Design review of a minibinder against a Moesziomyces glutaredoxin-like protein

The target is a glutaredoxin-like protein from Moesziomyces, and the sequence shown may be one domain of it.

Target sequence: MATKKGAFLTASIDTMIPSLRLLSAQTGRVFKLTLYTGTDCQLCDVMRNEIATAAQHVPLTLATYNIRDDSLDDVHYWRRKYQYDIPVLHLDGQEIFRHRLKAAELVAKLQHARNEK

Starting 68-residue minibinder: MKKKIKKEIKKIVKRFYESQRAEEYLNPKEVYYHGEDDLKALGLSKEEALKYLLEAIEEFKEELKKAQ

Here is the predicted structure of the unmutated complex.
């Protein structure tokens, strides 16, 4: 469920601007984001839309982790950790935002991370 | 009997508010969504939980006004 929505974000990046894809290939870095979400989470939908907007400016992929999907191996750990805090956004396994974000904040965060080692 | 349930529900409301910090989401449906596991552990049906949440949320909002 959430994985398919993440795939739509990735497809949007690939279809929007060819020069943006070329810049990503030159830098060798496409930011790998994971969004911890839940089924029917309104706040999560808002953040996902902001991430989609950010994706128009910075190459990224978005995977989703549904903390309400009991079929996931370690879901009870993440649900206990984040149940009151979703949406929570990670970059390369590190939390960078929770609750809310604006696309401009994400763009700035990722551009800063690109300039650092 | 019901005193324990009301106490635990007040903790859930406070936890939700302290996490999300957004009064526009402080309503029974939204709190239930995030606290569903904790509310089910109290033995409450969704209907029962929503009734308790409404009462606790109104009390919590009054406490917020006094703290301002």
């Amino acid at each position: 469920m959430a994985t398919k929505k993440g795939a739509f974000l990735t497809a949007s990046i690939d279809t929007m601007i060819p020069s943006l894809r070329l810049l990503s290939a030159q830098t060798g870095r496409v930011f790998k984001l994971t969004l911890y979400t839940g089924t029917d989470c309104q706040l999560c939908d808002v953040m996902r839309n902001e991430i989609a907007t950010a994706a128009q400016h910075v190459p990224l992929t978005l995977a989703t982790y549904n903390i309400r999907d009991d079929s996931l191996d370690d879901v009870h750990y993440w649900r206990r950790k984040y149940q009151y805090d979703i949406p929570v956004l990670h970059l390369d396994g590190q939390e960078i935002f929770r609750h809310r974000l604006k696309a401009a904040e994400l763009v700035a965060k990722l551009q800063h991370a690109r300039n650092e080692k | 009997m019901k005193k324990k349930i009301k106490k635990e529900i007040k903790k859930i409301v406070k936890r939700f508010y302290e996490s999300q910090r957004a009064e526009e989401y402080l309503n029974p449906k939204e709190v239930y969504y995030h606290g569903e596991d904790d509310l089910k552990a109290l033995g409450l049906s969704k209907e029962e939980a929503l009734k308790y949440l409404l009462e606790a949320i109104e009390e919590f909002k009054e406490e917020l006004k006094k703290a301002q």

The target's site combines the loop residues Thr39, Asp40, Cys41, Arg68, Gln83, Tyr84, Asp85, Ile86, His99 and Arg100 with the helical residues Gln42, Leu43, Val46 and Arg79. All structures and outcomes here are predictions from models, untested by experiment.

In the starting binder, Ile12, Arg15, Phe16 and Ser19 of helix 1 gather around target Tyr84, while Gln20 hydrogen-bonds to the target backbone. From helix 2, Tyr33 lies along target residues 39 to 41, and Glu36 and Asp37 pair with target Arg68 and Arg79. Each step is compared with the parent sequence, meaning the best design up to that point.

Step 1, Tyr33→Ala in helix 2, scores above the starting design. The tyrosine contacts target Thr39, Asp40, Cys41 and Arg68 and hydrogen-bonds to the Thr39 backbone; alanine keeps only a main-chain hydrogen bond to Arg68. Elsewhere, binder Arg15 gains a salt bridge to target Asp85, and binder Phe16 leaves target Tyr84. The ring may cost more to accommodate beside this loop than its contacts return. Ala33 is carried forward.

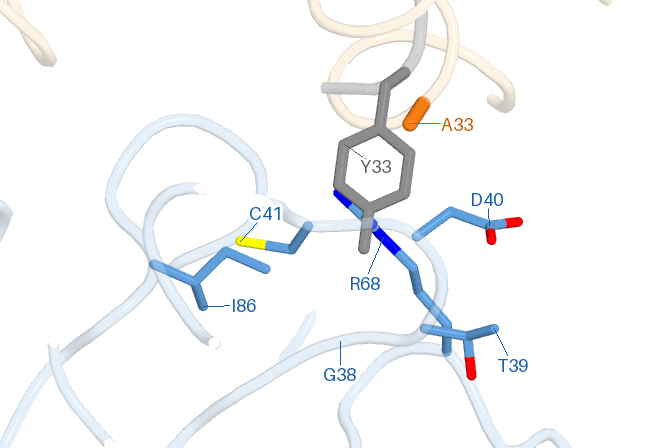
Tyr33→Ala beside target Thr39, Asp40, Cys41 and Arg68, with the old side chain gray, the new one orange and target residues blue. These views use one predicted model apiece and draw its polar contacts as dashes; the text follows the consensus of the predictions, so the two can differ.

In step 2, Arg21→Leu in the loop after helix 1 gives a better predicted binder. Arginine only grazes target Arg100, whereas the leucine's backbone hydrogen-bonds to it. Binder Lys29 and Glu30 also pick up contacts with target Asp40, and binder His34 trades a hydrogen bond to the target Gln83 backbone for contact with Cys41. Since the new bond uses the main chain, the benefit may come from how the loop settles. Leu21 joins the parent sequence.

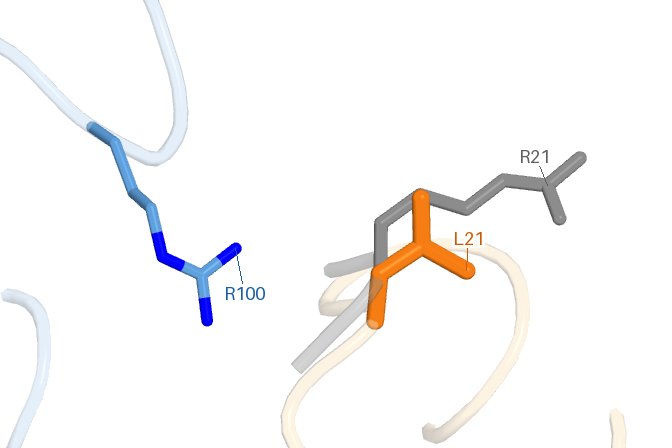
Arg21→Leu next to target Arg100.

Step 3 combines Ser19→Ala in helix 1 with Asn27→Tyr in the loop, and the pair ranks far better. Ala19 keeps the main-chain hydrogen bond to target His99 and rests against Tyr84, a reasonable partner for a methyl group. Residue 27 only brushes target Gln42, before and after. Binder Phe16 gains contact with target Leu43 and Tyr84, and binder Gln20 with His99, while binder Lys29 and Glu30 release target Asp40 and Glu30 loses a hydrogen bond to Gln42. Closer seating of helix 1 is a plausible cause, but neither mutation can be credited alone. Both are kept.

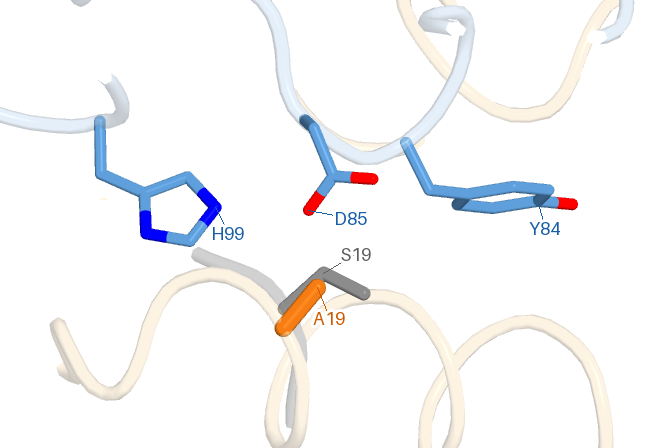
Ser19→Ala with target Tyr84, Asp85 and His99.

Step 4, Ile12→Val in helix 1, scores level with the parent sequence. Either side chain lies against target Tyr84, although binder Asp38 loses its packing against that residue in the variant. The extra carbon of isoleucine appears dispensable, but with nothing gained, Ile12 stays.

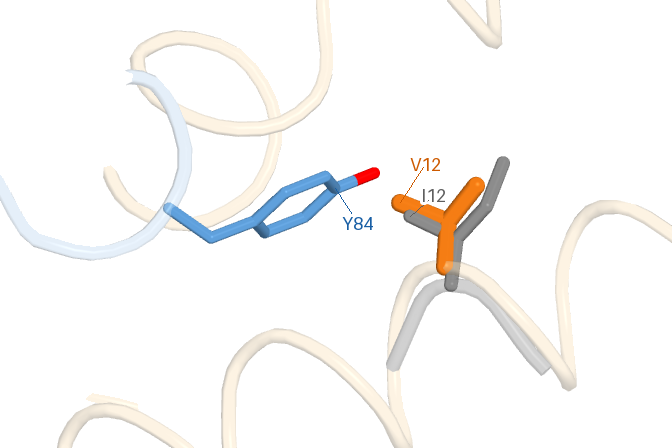
Ile12→Val beside target Tyr84.

Leu21→Lys, in step 5, leaves the ranking about the same and is not adopted. In this background both loop residues make only glancing contact with target Arg100, and the variant adds a salt bridge from binder Asp37 to target Arg79. Tolerance of lysine argues against reading step 2 simply as relief of charge repulsion or a need for a hydrophobic residue.

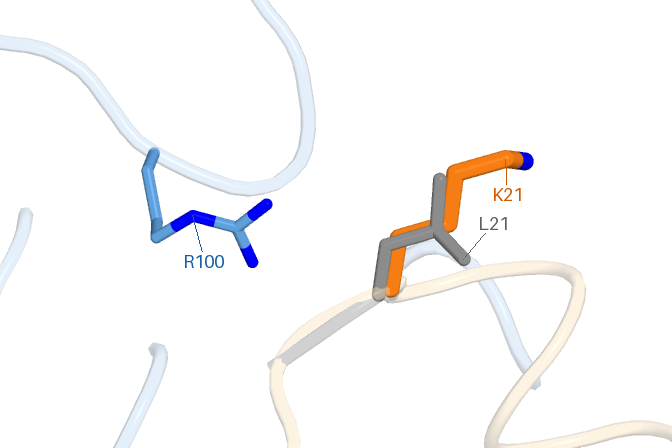
Leu21→Lys near target Arg100.

Step 6 introduces Glu30→Trp in helix 2, which is computed to be strongly unfavorable. The glutamate fits against target Cys41, Gln42 and Leu43 and hydrogen-bonds to the backbone of the latter two, chemistry that suits a carboxylate facing amide NH groups. Tryptophan touches only Gln42, and binder Phe16 and Gln20 lose contact with target Leu43 and His99, respectively. The bulky indole cannot accept those bonds, which probably contributes to the drop. Glu30 is retained.

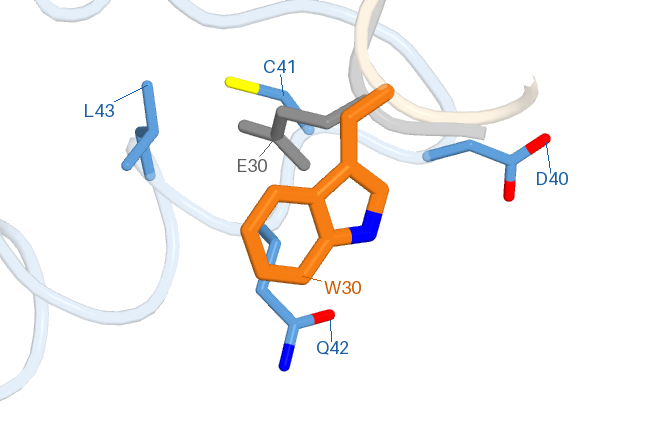
Glu30→Trp with target Asp40, Cys41, Gln42 and Leu43.

With Lys29→Arg in helix 2, step 7 scores far below the parent sequence. Lysine has only marginal contact with target Asp40, and the arginine variant cannot be placed reliably on the target. The charge is unchanged, and the contacts do not explain so large a loss. Lys29 stays.

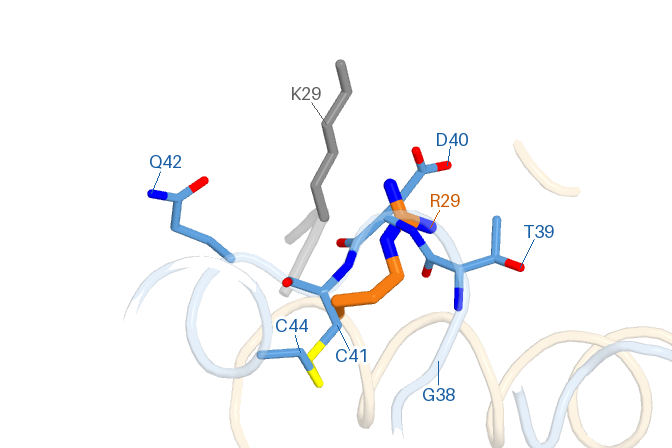
Lys29→Arg laid onto the parent's pose, with target residues including Asp40, Cys41 and Gln42.

Step 8, Arg15→Ile in helix 1, yields a much poorer predicted binder and is discarded. Both residues contact target Tyr84, but contacts shift elsewhere. Binder His34 and Asp37 lose their bonds to target Arg68, with Asp37 turning to Arg79; binder Ala33 moves from target Cys41 to Asp40; and binder Tyr27 gains a hydrogen bond to target Gln42. A long, flexible arginine may suit the aromatic ring better than a branched isoleucine, with consequences for the placement of helix 2.

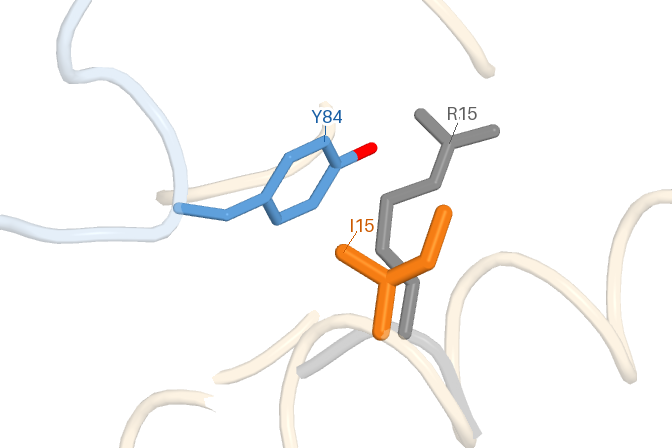
Arg15→Ile beside target Tyr84.

Step 9 pairs Leu21→Gln in the loop with Glu30→His in helix 2 and ranks far worse. Residue 21 still only skims target Arg100, and histidine keeps the glutamate's contacts with target Cys41, Gln42 and Leu43, including the backbone hydrogen bonds. Among other shifts, binder Phe16 loses target Leu43 and Tyr84, and binder Ala33 slides from Cys41 to Asp40. The tolerance at position 21 in step 5 makes the missing carboxylate a suspect, though this step does not separate the mutations. Neither is kept.

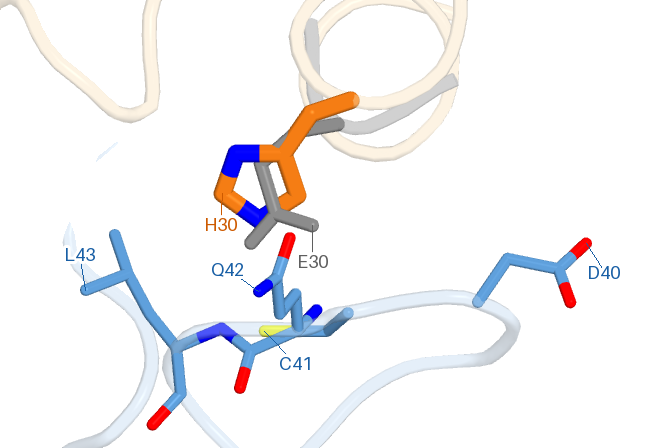
Glu30→His with target Asp40, Cys41, Gln42 and Leu43.

In step 10, Ala33→Asn in helix 2 scores below the parent sequence. Alanine by now sits against target Cys41, while asparagine contacts Asp40 and hydrogen-bonds to its backbone. Binder Glu30 loses contact with Cys41, and the salt bridges from binder Glu36 to target Arg68 and binder Lys46 to target Asp40 disappear. As with tyrosine, a larger side chain makes a local bond yet seems to hinder the wider fit. Ala33 remains.

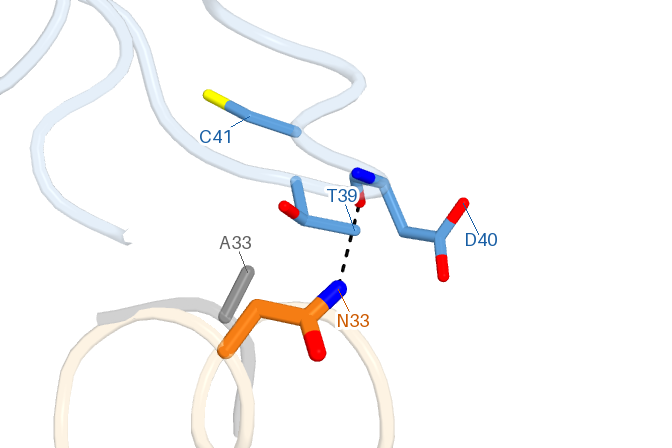
Ala33→Asn next to target Thr39, Asp40 and Cys41.

Step 11, Ala19→Arg in helix 1, is computed to be roughly neutral. Arginine preserves the contact with target Tyr84 and the main-chain bond to His99, and adds a salt bridge to Asp85. The cost of desolvating and ordering a long charged side chain may offset that pairing. The parent sequence keeps alanine.

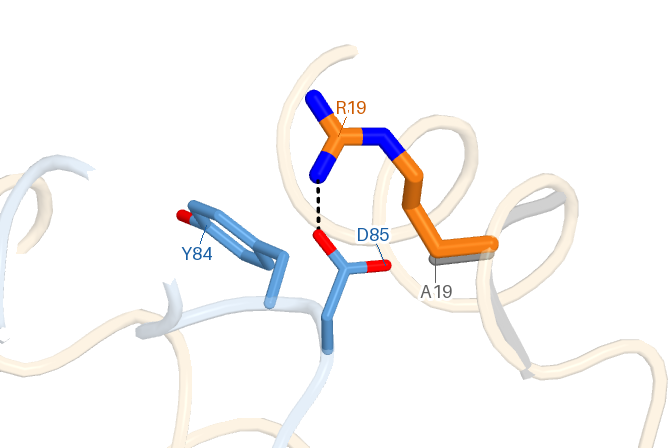
Ala19→Arg with target Tyr84 and Asp85.

Glu30→Met, in step 12, ranks far worse and is dropped. The variant has no dependable bound arrangement, so its contacts cannot be read. Methionine has comparable reach, but presumably cannot replace the glutamate's hydrogen bonds to the backbone of target Gln42 and Leu43.

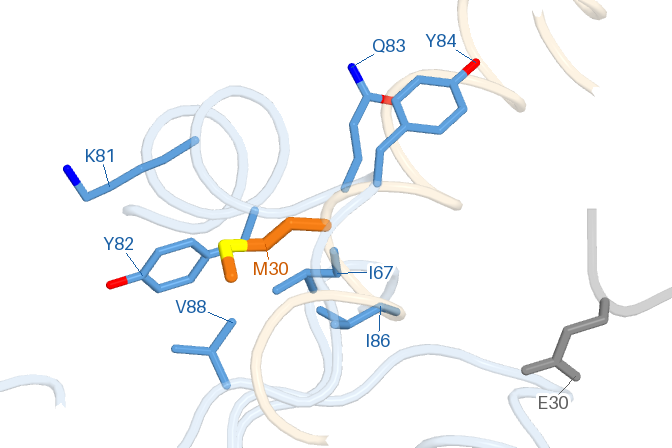
Glu30→Met superposed on the parent's pose, with target residues including Gln83, Tyr84 and Ile86.

Step 13 tries Glu30→Leu, a much poorer predicted binder. Leucine makes only slight contact with target Asp40 and Gln42 and none of the backbone hydrogen bonds. In helix 1, Phe16 and Ala19 leave target Tyr84, while Arg15 and Ala19 engage target Asp85. Losing the polar anchor thus appears to disturb both helices, and the mutation is rejected.

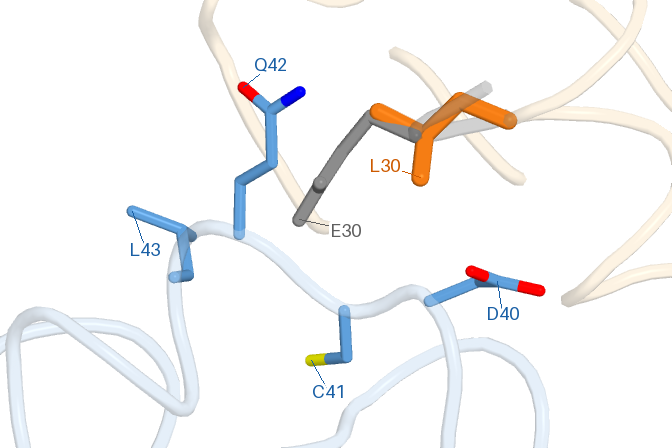
Glu30→Leu beside target Asp40, Cys41, Gln42 and Leu43.

In step 14, Glu36→Asp in helix 2 is computed to be highly unfavorable. Glutamate forms a salt bridge with target Arg68, whereas modelling finds no trustworthy placement for the variant. Aspartate has the same charge but is one methylene shorter and less suited to a helix, so reach or helix stability could be responsible. Glu36 stays.

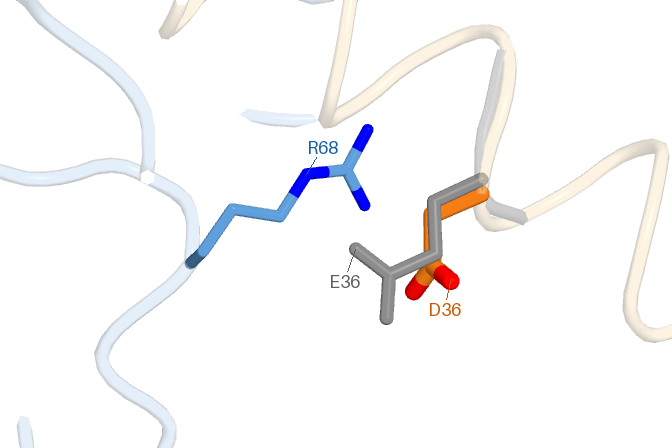
Glu36→Asp laid onto the parent's pose, with target Arg68.

Step 15, Glu30→Ala, scores far below the parent sequence and is set aside. The position of this variant on the target is uncertain. A methyl group cannot hydrogen-bond to the backbone of target Gln42 and Leu43, and the result suggests that crowding alone does not explain the earlier losses at binder position 30.

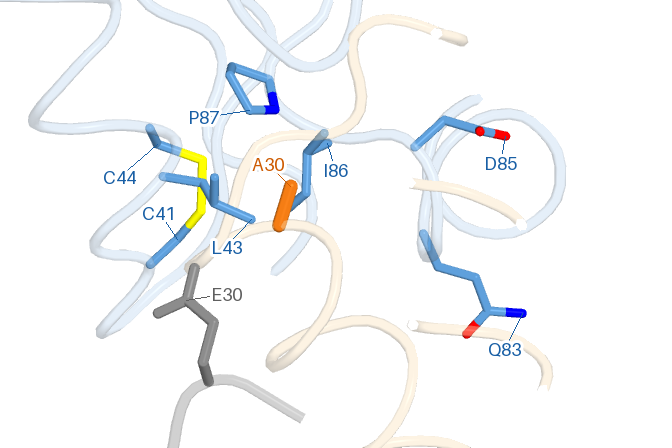
Glu30→Ala superposed on the parent's pose, with target residues including Cys41, Leu43 and Cys44.

Step 16 combines Ala22→Gly in the loop with Glu30→Asp in helix 2, and the design ranks far worse. Residue 22 loses its faint contact with target Arg100. Aspartate hydrogen-bonds to target Gln42 but lacks the glutamate's backbone bonds and close fit, and binder Phe16 and Gln20 both come away from target Leu43. The shorter acid may fail to reach, and glycine may loosen the loop; their shares are unresolved. Neither is adopted.

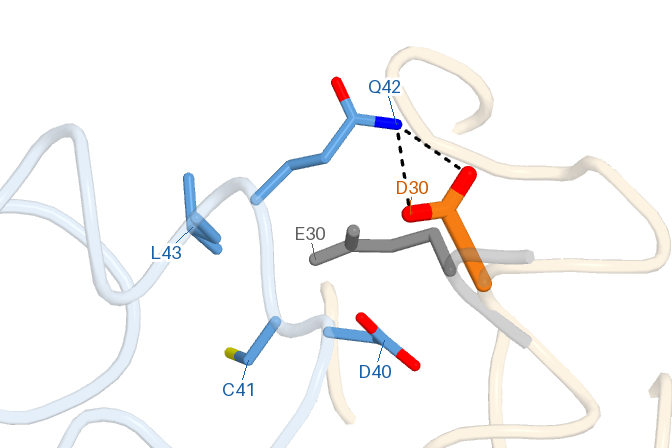
Glu30→Asp with target Asp40, Cys41, Gln42 and Leu43.

The best design overall comes from step 3. It carries Ser19→Ala, Arg21→Leu, Asn27→Tyr and Tyr33→Ala, ranks far better than the start, and has a confidently predicted interface.

Final sequence: MKKKIKKEIKKIVKRFYEAQLAEEYLYPKEVYAHGEDDLKALGLSKEEALKYLLEAIEEFKEELKKAQ

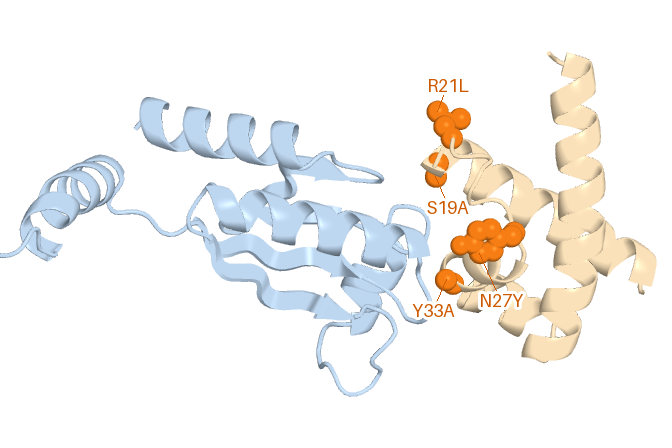
The final complex, with the target pale blue, the binder pale orange and the side chains that differ from the start as orange spheres.

The predictions favor a binder that surrounds target Tyr84, here with Ile12, Arg15, Phe16, Ala19, His34 and Asp38, and covers target Leu43 with Phe16, Gln20, Tyr25 and Glu30. They also favor polar side chains that reach the target backbone: binder Gln20 to Tyr84 and Ile86, binder His34 to Gln83, and binder Glu30 to Gln42 and Leu43. Glu30 has the strongest support, since every variant replacing it ranks far worse, while the roles of unmutated positions rest on modelled contacts alone. Salt bridges from binder Glu36 and Asp37 to target Arg68, and from binder Lys46 in helix 3 to target Asp40, complete the interface.

On the binder, the predictions favor glutamate at 30 and 36, a small residue at 33, arginine at 15 and lysine at 29. They tolerate valine at 12, arginine at 19 and lysine at 21. They argue against enlarging residue 33 for a local hydrogen bond, placing isoleucine at 15, or assuming that a mutation in helix 2 is safe because it preserves charge.